Engineer: The surface our nanobody covers is mostly helical, with some loop residues, and belongs to a TetR family transcriptional regulator from Actinomycetes.

The target sequence is: MALLWGIDERAKRGPKPGISVDRIVFTAIGIADAEGLEAVSMRKIAGHLGVGTMSLYRHVPGKAELLDLMLDGVGSIEPEDAEHLRSQPTWRDRMRELAHSFWEHYLAHPWLLHVDQGRPVLGPNGLDSFELALSVFDGLLLTDQEKVGFITSLDSTAAGLARVHVNAKQAEARTGISDQEFWEAQSPALESAMESGRYPRIASLADDSFSALDEETFTFAMDRMLDGLEVLIEHRRKTGWTPPPAGARVFDEECREGETV

The starting nanobody is: QVQLQESGGGLVQAGGSLRLSCTTSGLIFEKYALSWFRQAPGEEREFVGAILGGSSVTDYADSVKGRFTISRDNAKNTFYLQMNSLKTEDTAVYYCAAARKEPWSPDGPYDYWGQGTQVTVSS

Backbone model:
Amino acid sequence: MALLWGIDERAKRGPKPGISVDRIVFTAIGIADAEGLEAVSMRKIAGHLGVGTMSLYRHVPGKAELLDLMLDGVGSIEPEDAEHLRSQPTWRDRMRELAHSFWEHYLAHPWLLHVDQGRPVLGPNGLDSFELALSVFDGLLLTDQEKVGFITSLDSTAAGLARVHVNAKQAEARTGISDQEFWEAQSPALESAMESGRYPRIASLADDSFSALDEETFTFAMDRMLDGLEVLIEHRRKTGWTPPPAGARVFDEECREGETV
Amino acid sequence: QVQLQESGGGLVQAGGSLRLSCTTSGLIFEKYALSWFRQAPGEEREFVGAILGGSSVTDYADSVKGRFTISRDNAKNTFYLQMNSLKTEDTAVYYCAAARKEPWSPDGPYDYWGQGTQVTVSS
């Protein structure tokens, strides 16, 4: 926690010019992006920075802390990107920008697809990103649970489709066999099964039904999710629905002690 | 063939702002760290900042943190240096550079360099 929030008195007193937590994290993310998370080690980072490994440990105590810093580091938002999102004319346009940023994130940092983020330690970049995402719902007739659930659904959809896309590209690079070549080799067995009559819906699919399972598929799914949200919001506006009081007391002792979670 | 070209340099008064562009060709951004350097007369070339291609992850020299911002536009194959609150000490020739992410270091080596653009900050 303290390290994520820049509360490290050792860094103020000990670091030499050119070494910082930010530079260590930037270097680690670069290695992970290029070679995967398994390639990241304190020794390799020290080699890239031209310093001894002990110098890194003064700033980052270990690999677990480094991973937390890397996860928060990829969540950083450039001021111009945040302003671009805020400047979109409608909530729907802002939500599209947000969803697209999730997709871009997973493609830029494919190692994120292999990290357990079920219970992340939140740092300043993660909180800034979540705050920006929540701001897209300003003035919309949604509960807090619905806002968080919709963000989570967009993120999960982006991650799931990005994983398919990334895995297919990695399989081609590893084997030298394209997706088309792979599926063509299986075609004779599948043709026999399709002629059996057991799979009428599968048998009727067009030959190109599985092509372009990538950004176009994500955009289609995202737009359908936005269509559904828009219908809900419009219905609530027409019927005079009002949200229940906010859950600002989620950390209240009454909520913590007397409730099932 | 990879090429990098800076633009947007010029004369600006102290306290002012200036935006530099680095237009690239033959470069797949996602595979590169994209950096800005500067060199004042009689001094060594100095790291200014970098962005990991295809993302918003950045790193800056201490002398420019909070004043300078790097961004990119992957569709235009261009990355930028927004310089705010400029000081006379920021006067230099500014260079953009690119290196593959592995092996990479903020201090170098870099595979490709632009030709440079002059920034002059007057008092």
């Amino acid at each position: 926690m303290a390290l994520l929030w820049g509360i490290d008195e050792r860094a103020k007193r000990g670091p030499k010019p050119g070494i910082s937590v930010d530079r260590i994290v930037f270097t680690a993310i670069g290695i992970a992006d290029a070679e995967g998370l398994e390639a990241v080690s304190m020794r390799k980072i020290a080699g890239h920075l031209g310093v001894g490994t002990m110098s890194l440990y003064r700033h980052v105590p270990g690999k677990a802390e480094l991973l937390d810093l890397m996860l928060d580091g990829v969540g950083s938002i450039e001021p111009e990107d945040a302003e671009h999102l805020r400047s979109q004319p409608t909530w729907r346009d802002r939500m599209r920008e947000l969803a697209h940023s999730f997709w871009e994130h997973y493609l830029a940092h494919p190692w994120l697809l292999h990290v357990d983020q079920g219970r992340p330690v939140l740092g300043p970049n993660g909180l800034d990103s979540f705050e920006l995402a929540l701001s897209v719902f300003d003035g919309l007739l949604l509960t807090d649970q619905e806002k968080v659930g919709f963000i989570t659904s967009l993120d999960s959809t982006a991650a799931g489709l990005a994983r398919v896309h990334v895995n297919a590209k990695q399989a081609e690079a590893r084997t030298g066999i394209s997706d088309q070549e792979f599926w063509e080799a299986q075609s004779p067995a599948l043709e026999s099964a399709m002629e059996s009559g057991r799979y009428p819906r599968i048998a009727s699919l067009a030959d190109d039904s599985f092509s372009a399972l990538d950004e176009e598929t994500f955009t289609f799914a995202m737009d359908r999710m936005l269509d559904g949200l828009e219908v809900l919001i419009e219905h609530r506006r027409k019927t005079g629905w009002t949200p229940p009081p906010a859950g600002a007391r989620v950390f209240d002792e009454e909520c913590r002690e007397g409730e099932t979670v | 063939q990879v090429q990098l070209q800076e633009s947007g340099g010029g004369l600006v008064q102290a306290g002012g702002s200036l935006r530099l562009s680095c237009t690239t060709s033959g470069l797949i951004f996602e595979k590169y760290a994209l950096s800005w350097f500067r060199q004042a007369p009689g001094e060594e070339r100095e790291f200014v900042g970098a962005i990991l291609g295809g993302s918003s992850v950045t790193d800056y020299a201490d002398s420019v943190k909070g004043r300078f911002t790097i961004s990119r536009d992957n569709a235009k194959n261009t990355f930028y240096l927004q310089m705010n609150s400029l000081k006379t000490e920021d006067t230099a020739v500014y260079y953009c550079a690119a290196a593959r992410k592995e092996p990479w270091s903020p201090d170098g080596p870099y595979d490709y360099w632009g030709q440079g653009t002059q920034v002059t900050v007057s008092s």

How do they fit together?

Analyst: Numbering each chain sequentially, without an antibody scheme, the binder's CDR2 and CDR3 gather around target F26, with salt bridges to target D22, R23, D33, K44 and E80. All structures and outcomes here are computed from predicted interfaces, not measured. The best design so far serves as the reference.

Engineer: What about G54R with S56G, in the binder's CDR2? G54 grazes target A108, while S56 lies against target E78 and hydrogen-bonds to S76 through its backbone.

Analyst: The design ranks worse and has no reliable pose. Arginine may crowd the site, or the new glycine may loosen the loop.

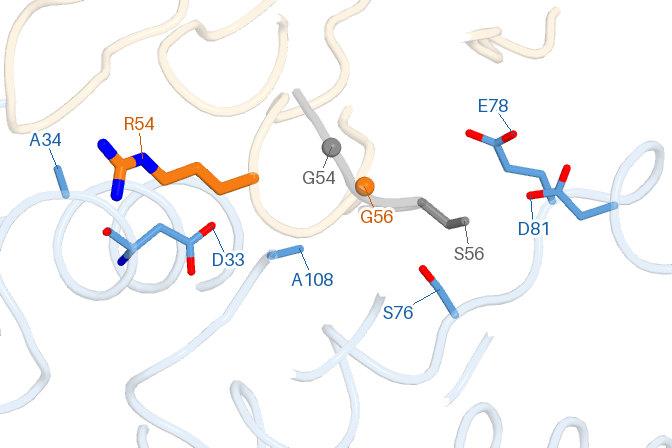
S56G and G54R on the reference pose near target S76, E78 and A108, with old side chains gray, new ones orange and target residues blue. The close-ups each come from a single predicted structure, whose polar contacts are dashed; a bond that most other predictions lack is treated as absent in the text.

Engineer: And A33V with E102K? Binder A33, in CDR1, has no steady contact. E102, in CDR3, forms a salt bridge with target K44 and a hydrogen bond with H48, but sits against the like-charged E35.

Analyst: This pair comes out ahead in the prediction and becomes the reference. V33 reaches target F26, and K102 rests against A34 and E35. Added hydrophobic contact and relief of charge repulsion could each help outweigh the lost bonds, but neither mutation appears alone.

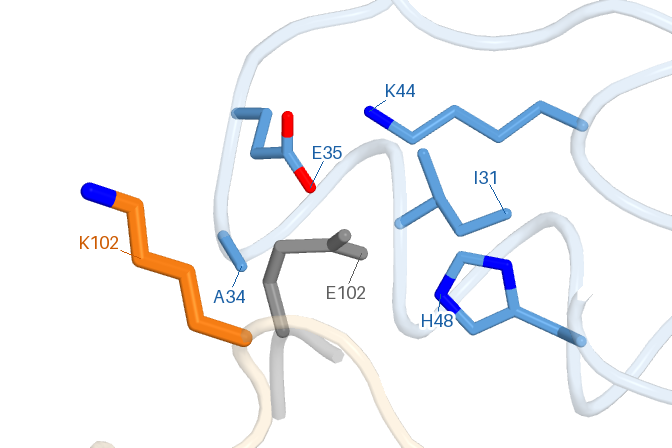
E102K beside target A34, E35, K44 and H48.

Engineer: Suppose G54R comes with S55H. Binder G54 skims target A108, and S55 skims E78 and H109.

Analyst: That ranks far worse, with no dependable placement. Both mutations add bulk to a turn that may have little room.

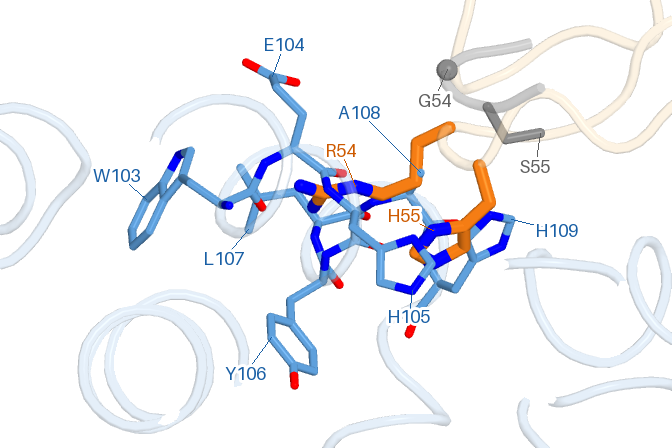
G54R and S55H on the reference pose, near target A108 and H109.

Engineer: How about L52R with G54R? Binder L52, in CDR2, nestles against target F26, I29 and G30, and G54 is at the edge of A108.

Analyst: The prediction puts it far behind, and the pose is uncertain. Placing a charge on that hydrophobic patch is plausibly costly, though G54R could also be responsible.

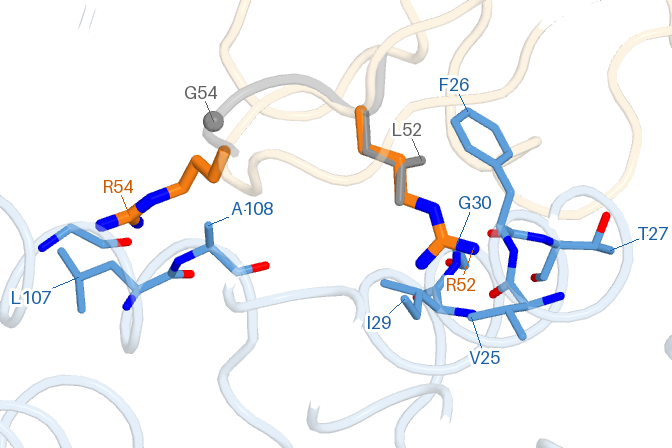
L52R and G54R on the reference pose, near target F26, I29, G30 and A108.

Engineer: What does A50V do alone? This CDR2 alanine sits against target F26.

Analyst: It ranks far worse, leaving no trustworthy pose. Valine adds just two methyl groups, so the space beside the ring is probably already filled.

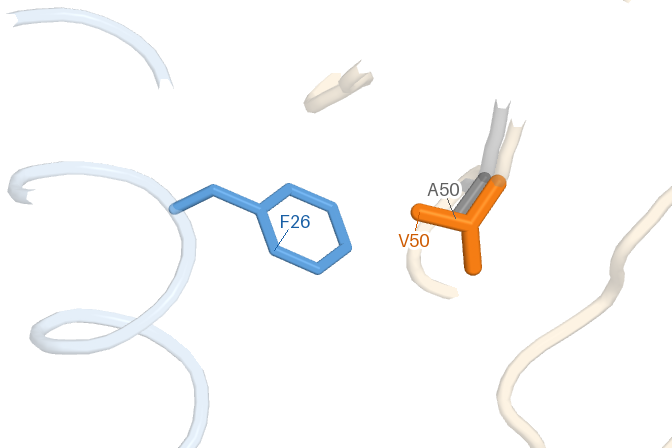
A50V next to target F26.

Engineer: Take I51V with L52F. Binder I51 brushes target F26 and E78, while L52 covers F26, I29 and G30.

Analyst: The design comes out far behind, without a settled pose. Both residues stay hydrophobic, which suggests shape matters: phenylalanine may not fit, or valine may support the loop less well.

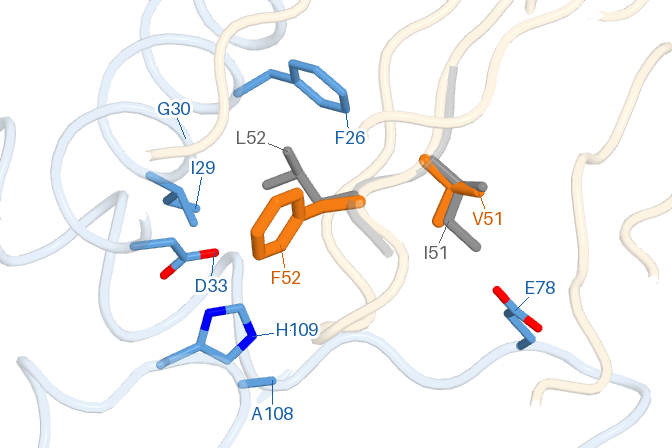
L52F and I51V on the reference pose, near target F26, I29, G30 and E78.

Engineer: And S55D by itself? The binder's serine only lightly meets target E78 and H109.

Analyst: Far worse in the ranking, and no clear pose emerges. Such faint contacts don't explain it. Aspartate might be repelled by nearby target acids, although a need for a small neutral residue would also fit S55H.

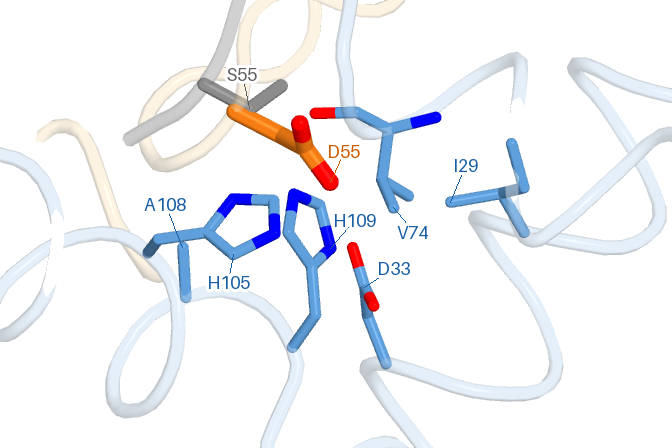
S55D on the reference pose, near target D33, A108 and H109.

Engineer: What happens with D59E and P103T? Binder D59, in CDR2, lies against target R23 and F26 and forms a salt bridge with R23. P103, in CDR3, grazes target H48.

Analyst: This design ranks better, so it is the new reference. E59 keeps the same contacts and T103 still just grazes H48, but binder K102 gains a backbone hydrogen bond to H48. Replacing proline may let CDR3 adjust, though this pair alone can't assign credit.

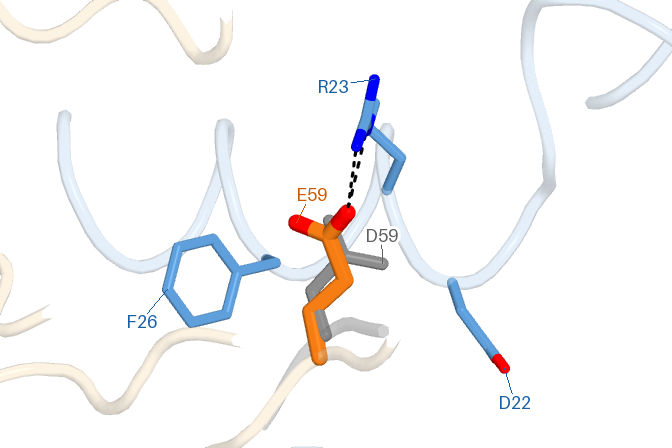
D59E beside target D22, R23 and F26.

Engineer: Consider S56T with T103H. Binder S56 now hydrogen-bonds to target D81 and, through its backbone, to S76. T103 has its faint contact with target H48.

Analyst: These come out far behind in the prediction. The pose shifts: T56 bonds to the backbone of S76 but not to D81, and H103 remains marginal at H48. Either larger side chain could be nudging the binder aside.

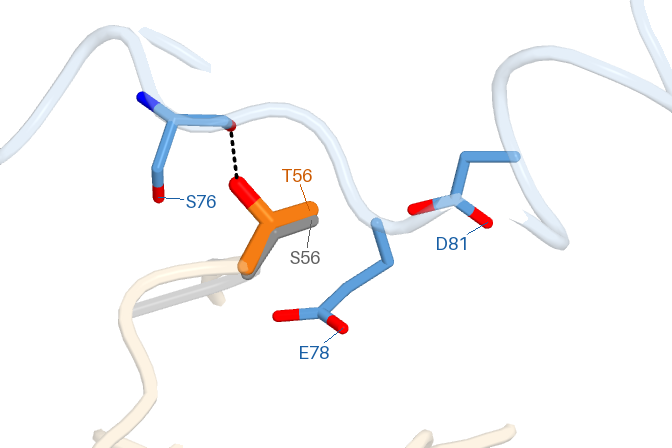
S56T near target S76, E78 and D81.

Engineer: What about S105D? This CDR3 serine hydrogen-bonds to the backbone of target H48.

Analyst: It ranks far worse. D105 hardly reaches H48, and binder K102 loses its bond there too. The serine hydroxyl likely donates a hydrogen bond, which a charged aspartate cannot do.

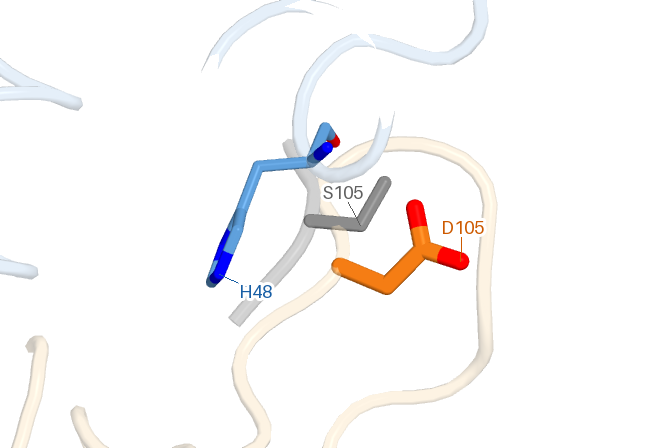
S105D beside target H48.

Engineer: Say we pair L52R with G54D. Binder L52 rests on target F26, I29 and G30, with G54 just meeting A108.

Analyst: That lands far behind, with no credible pose. Swapping the charge at 54 doesn't rescue L52R. Losing leucine's fit is a likely cause, but losing glycine may matter too.

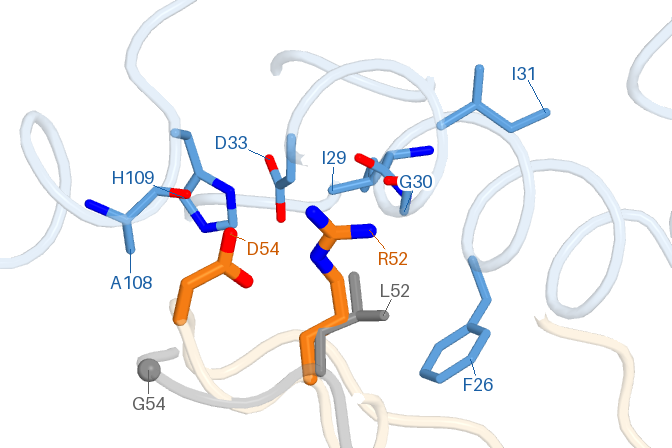
L52R and G54D on the reference pose, near target F26, I29, G30 and A108.

Engineer: And S105G, at the binder serine bonded to target H48's backbone?

Analyst: The design ranks far worse and its placement is unresolved. Glycine adds neither charge nor bulk, so together with S105D this points to the hydroxyl as an anchor for CDR3.

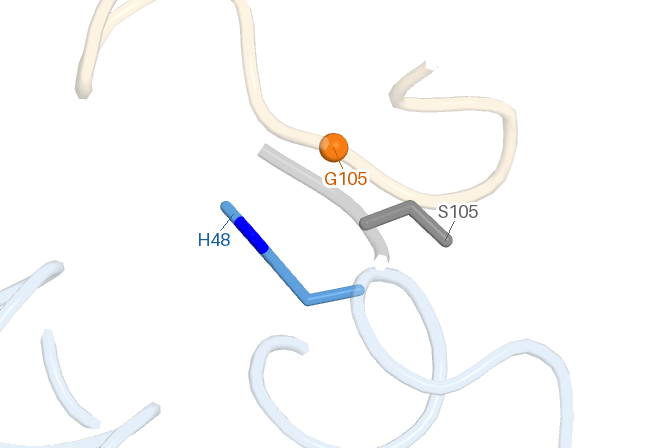
S105G on the reference pose, beside target H48.

Engineer: How do G54L and W104S fare? Binder G54 skims target A108. W104, in CDR3, lies against target F26 and T27 and makes a backbone hydrogen bond to H48.

Analyst: They come out far behind, with no convincing pose. Serine cannot replace tryptophan's broad aromatic surface, a plausible cause, but G54L clouds the comparison.

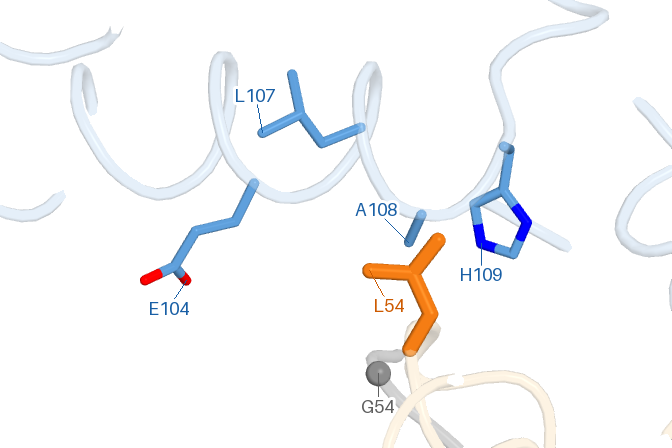
G54L on the reference pose, near target L107, A108 and H109.

Engineer: What about returning to aspartate with E59D? Binder E59 touches target R23 and F26, with a salt bridge to R23.

Analyst: It ranks better and is carried forward. D59 keeps those contacts, while binder K101 gains contact with target G30 and P106 loses R23. The shorter acid may seat the binder more favorably. This design also differs from the A33V/E102K design only by P103T, so the earlier gain traces to threonine.

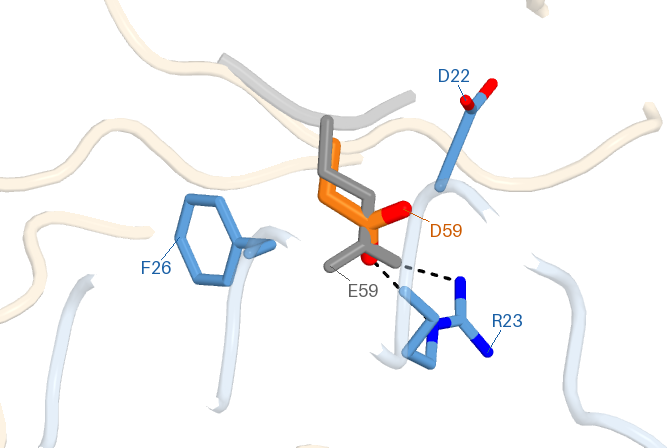
E59D beside target D22, R23 and F26.

Engineer: Which design is best overall?

Analyst: That one, carrying A33V, E102K and P103T. It ranks far better than the start, and its predicted interface is confident.

Its sequence is: QVQLQESGGGLVQAGGSLRLSCTTSGLIFEKYVLSWFRQAPGEEREFVGAILGGSSVTDYADSVKGRFTISRDNAKNTFYLQMNSLKTEDTAVYYCAAARKKTWSPDGPYDYWGQGTQVTVSS

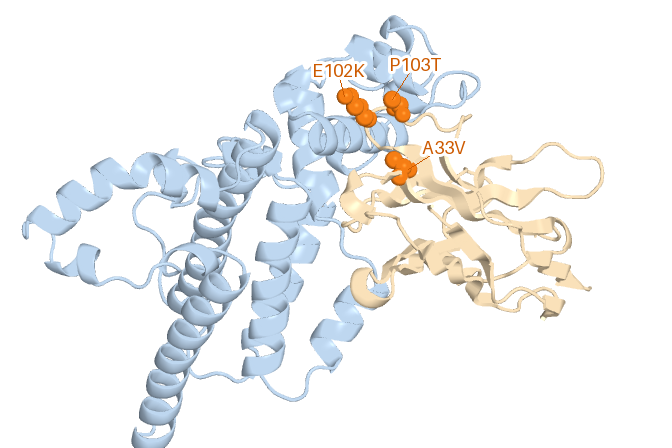
The final complex, target pale blue and binder pale orange, with side chains that differ from the start as orange spheres.

Engineer: So what does this target want from a binder?

Analyst: The predictions favor a close hydrophobic fit around target F26, supplied by binder V33, a small A50, L52 and aromatic W104. Around it they favor complementary charges: binder D59, preferred over glutamate, at target R23, and K102 beside target E35. Binder R19, K65 and K101 pair with target E80, D22 and D33, though these are never varied. At target H48, they favor the hydroxyl of binder S105, with threonine over proline at 103.

They disfavor extra bulk at binder 50, aspartate at 55 and loss of the serine at 105. Every design altering L52, G54, S56 or W104 also falls behind, but always with a second mutation, so keeping each of those is a more tentative preference.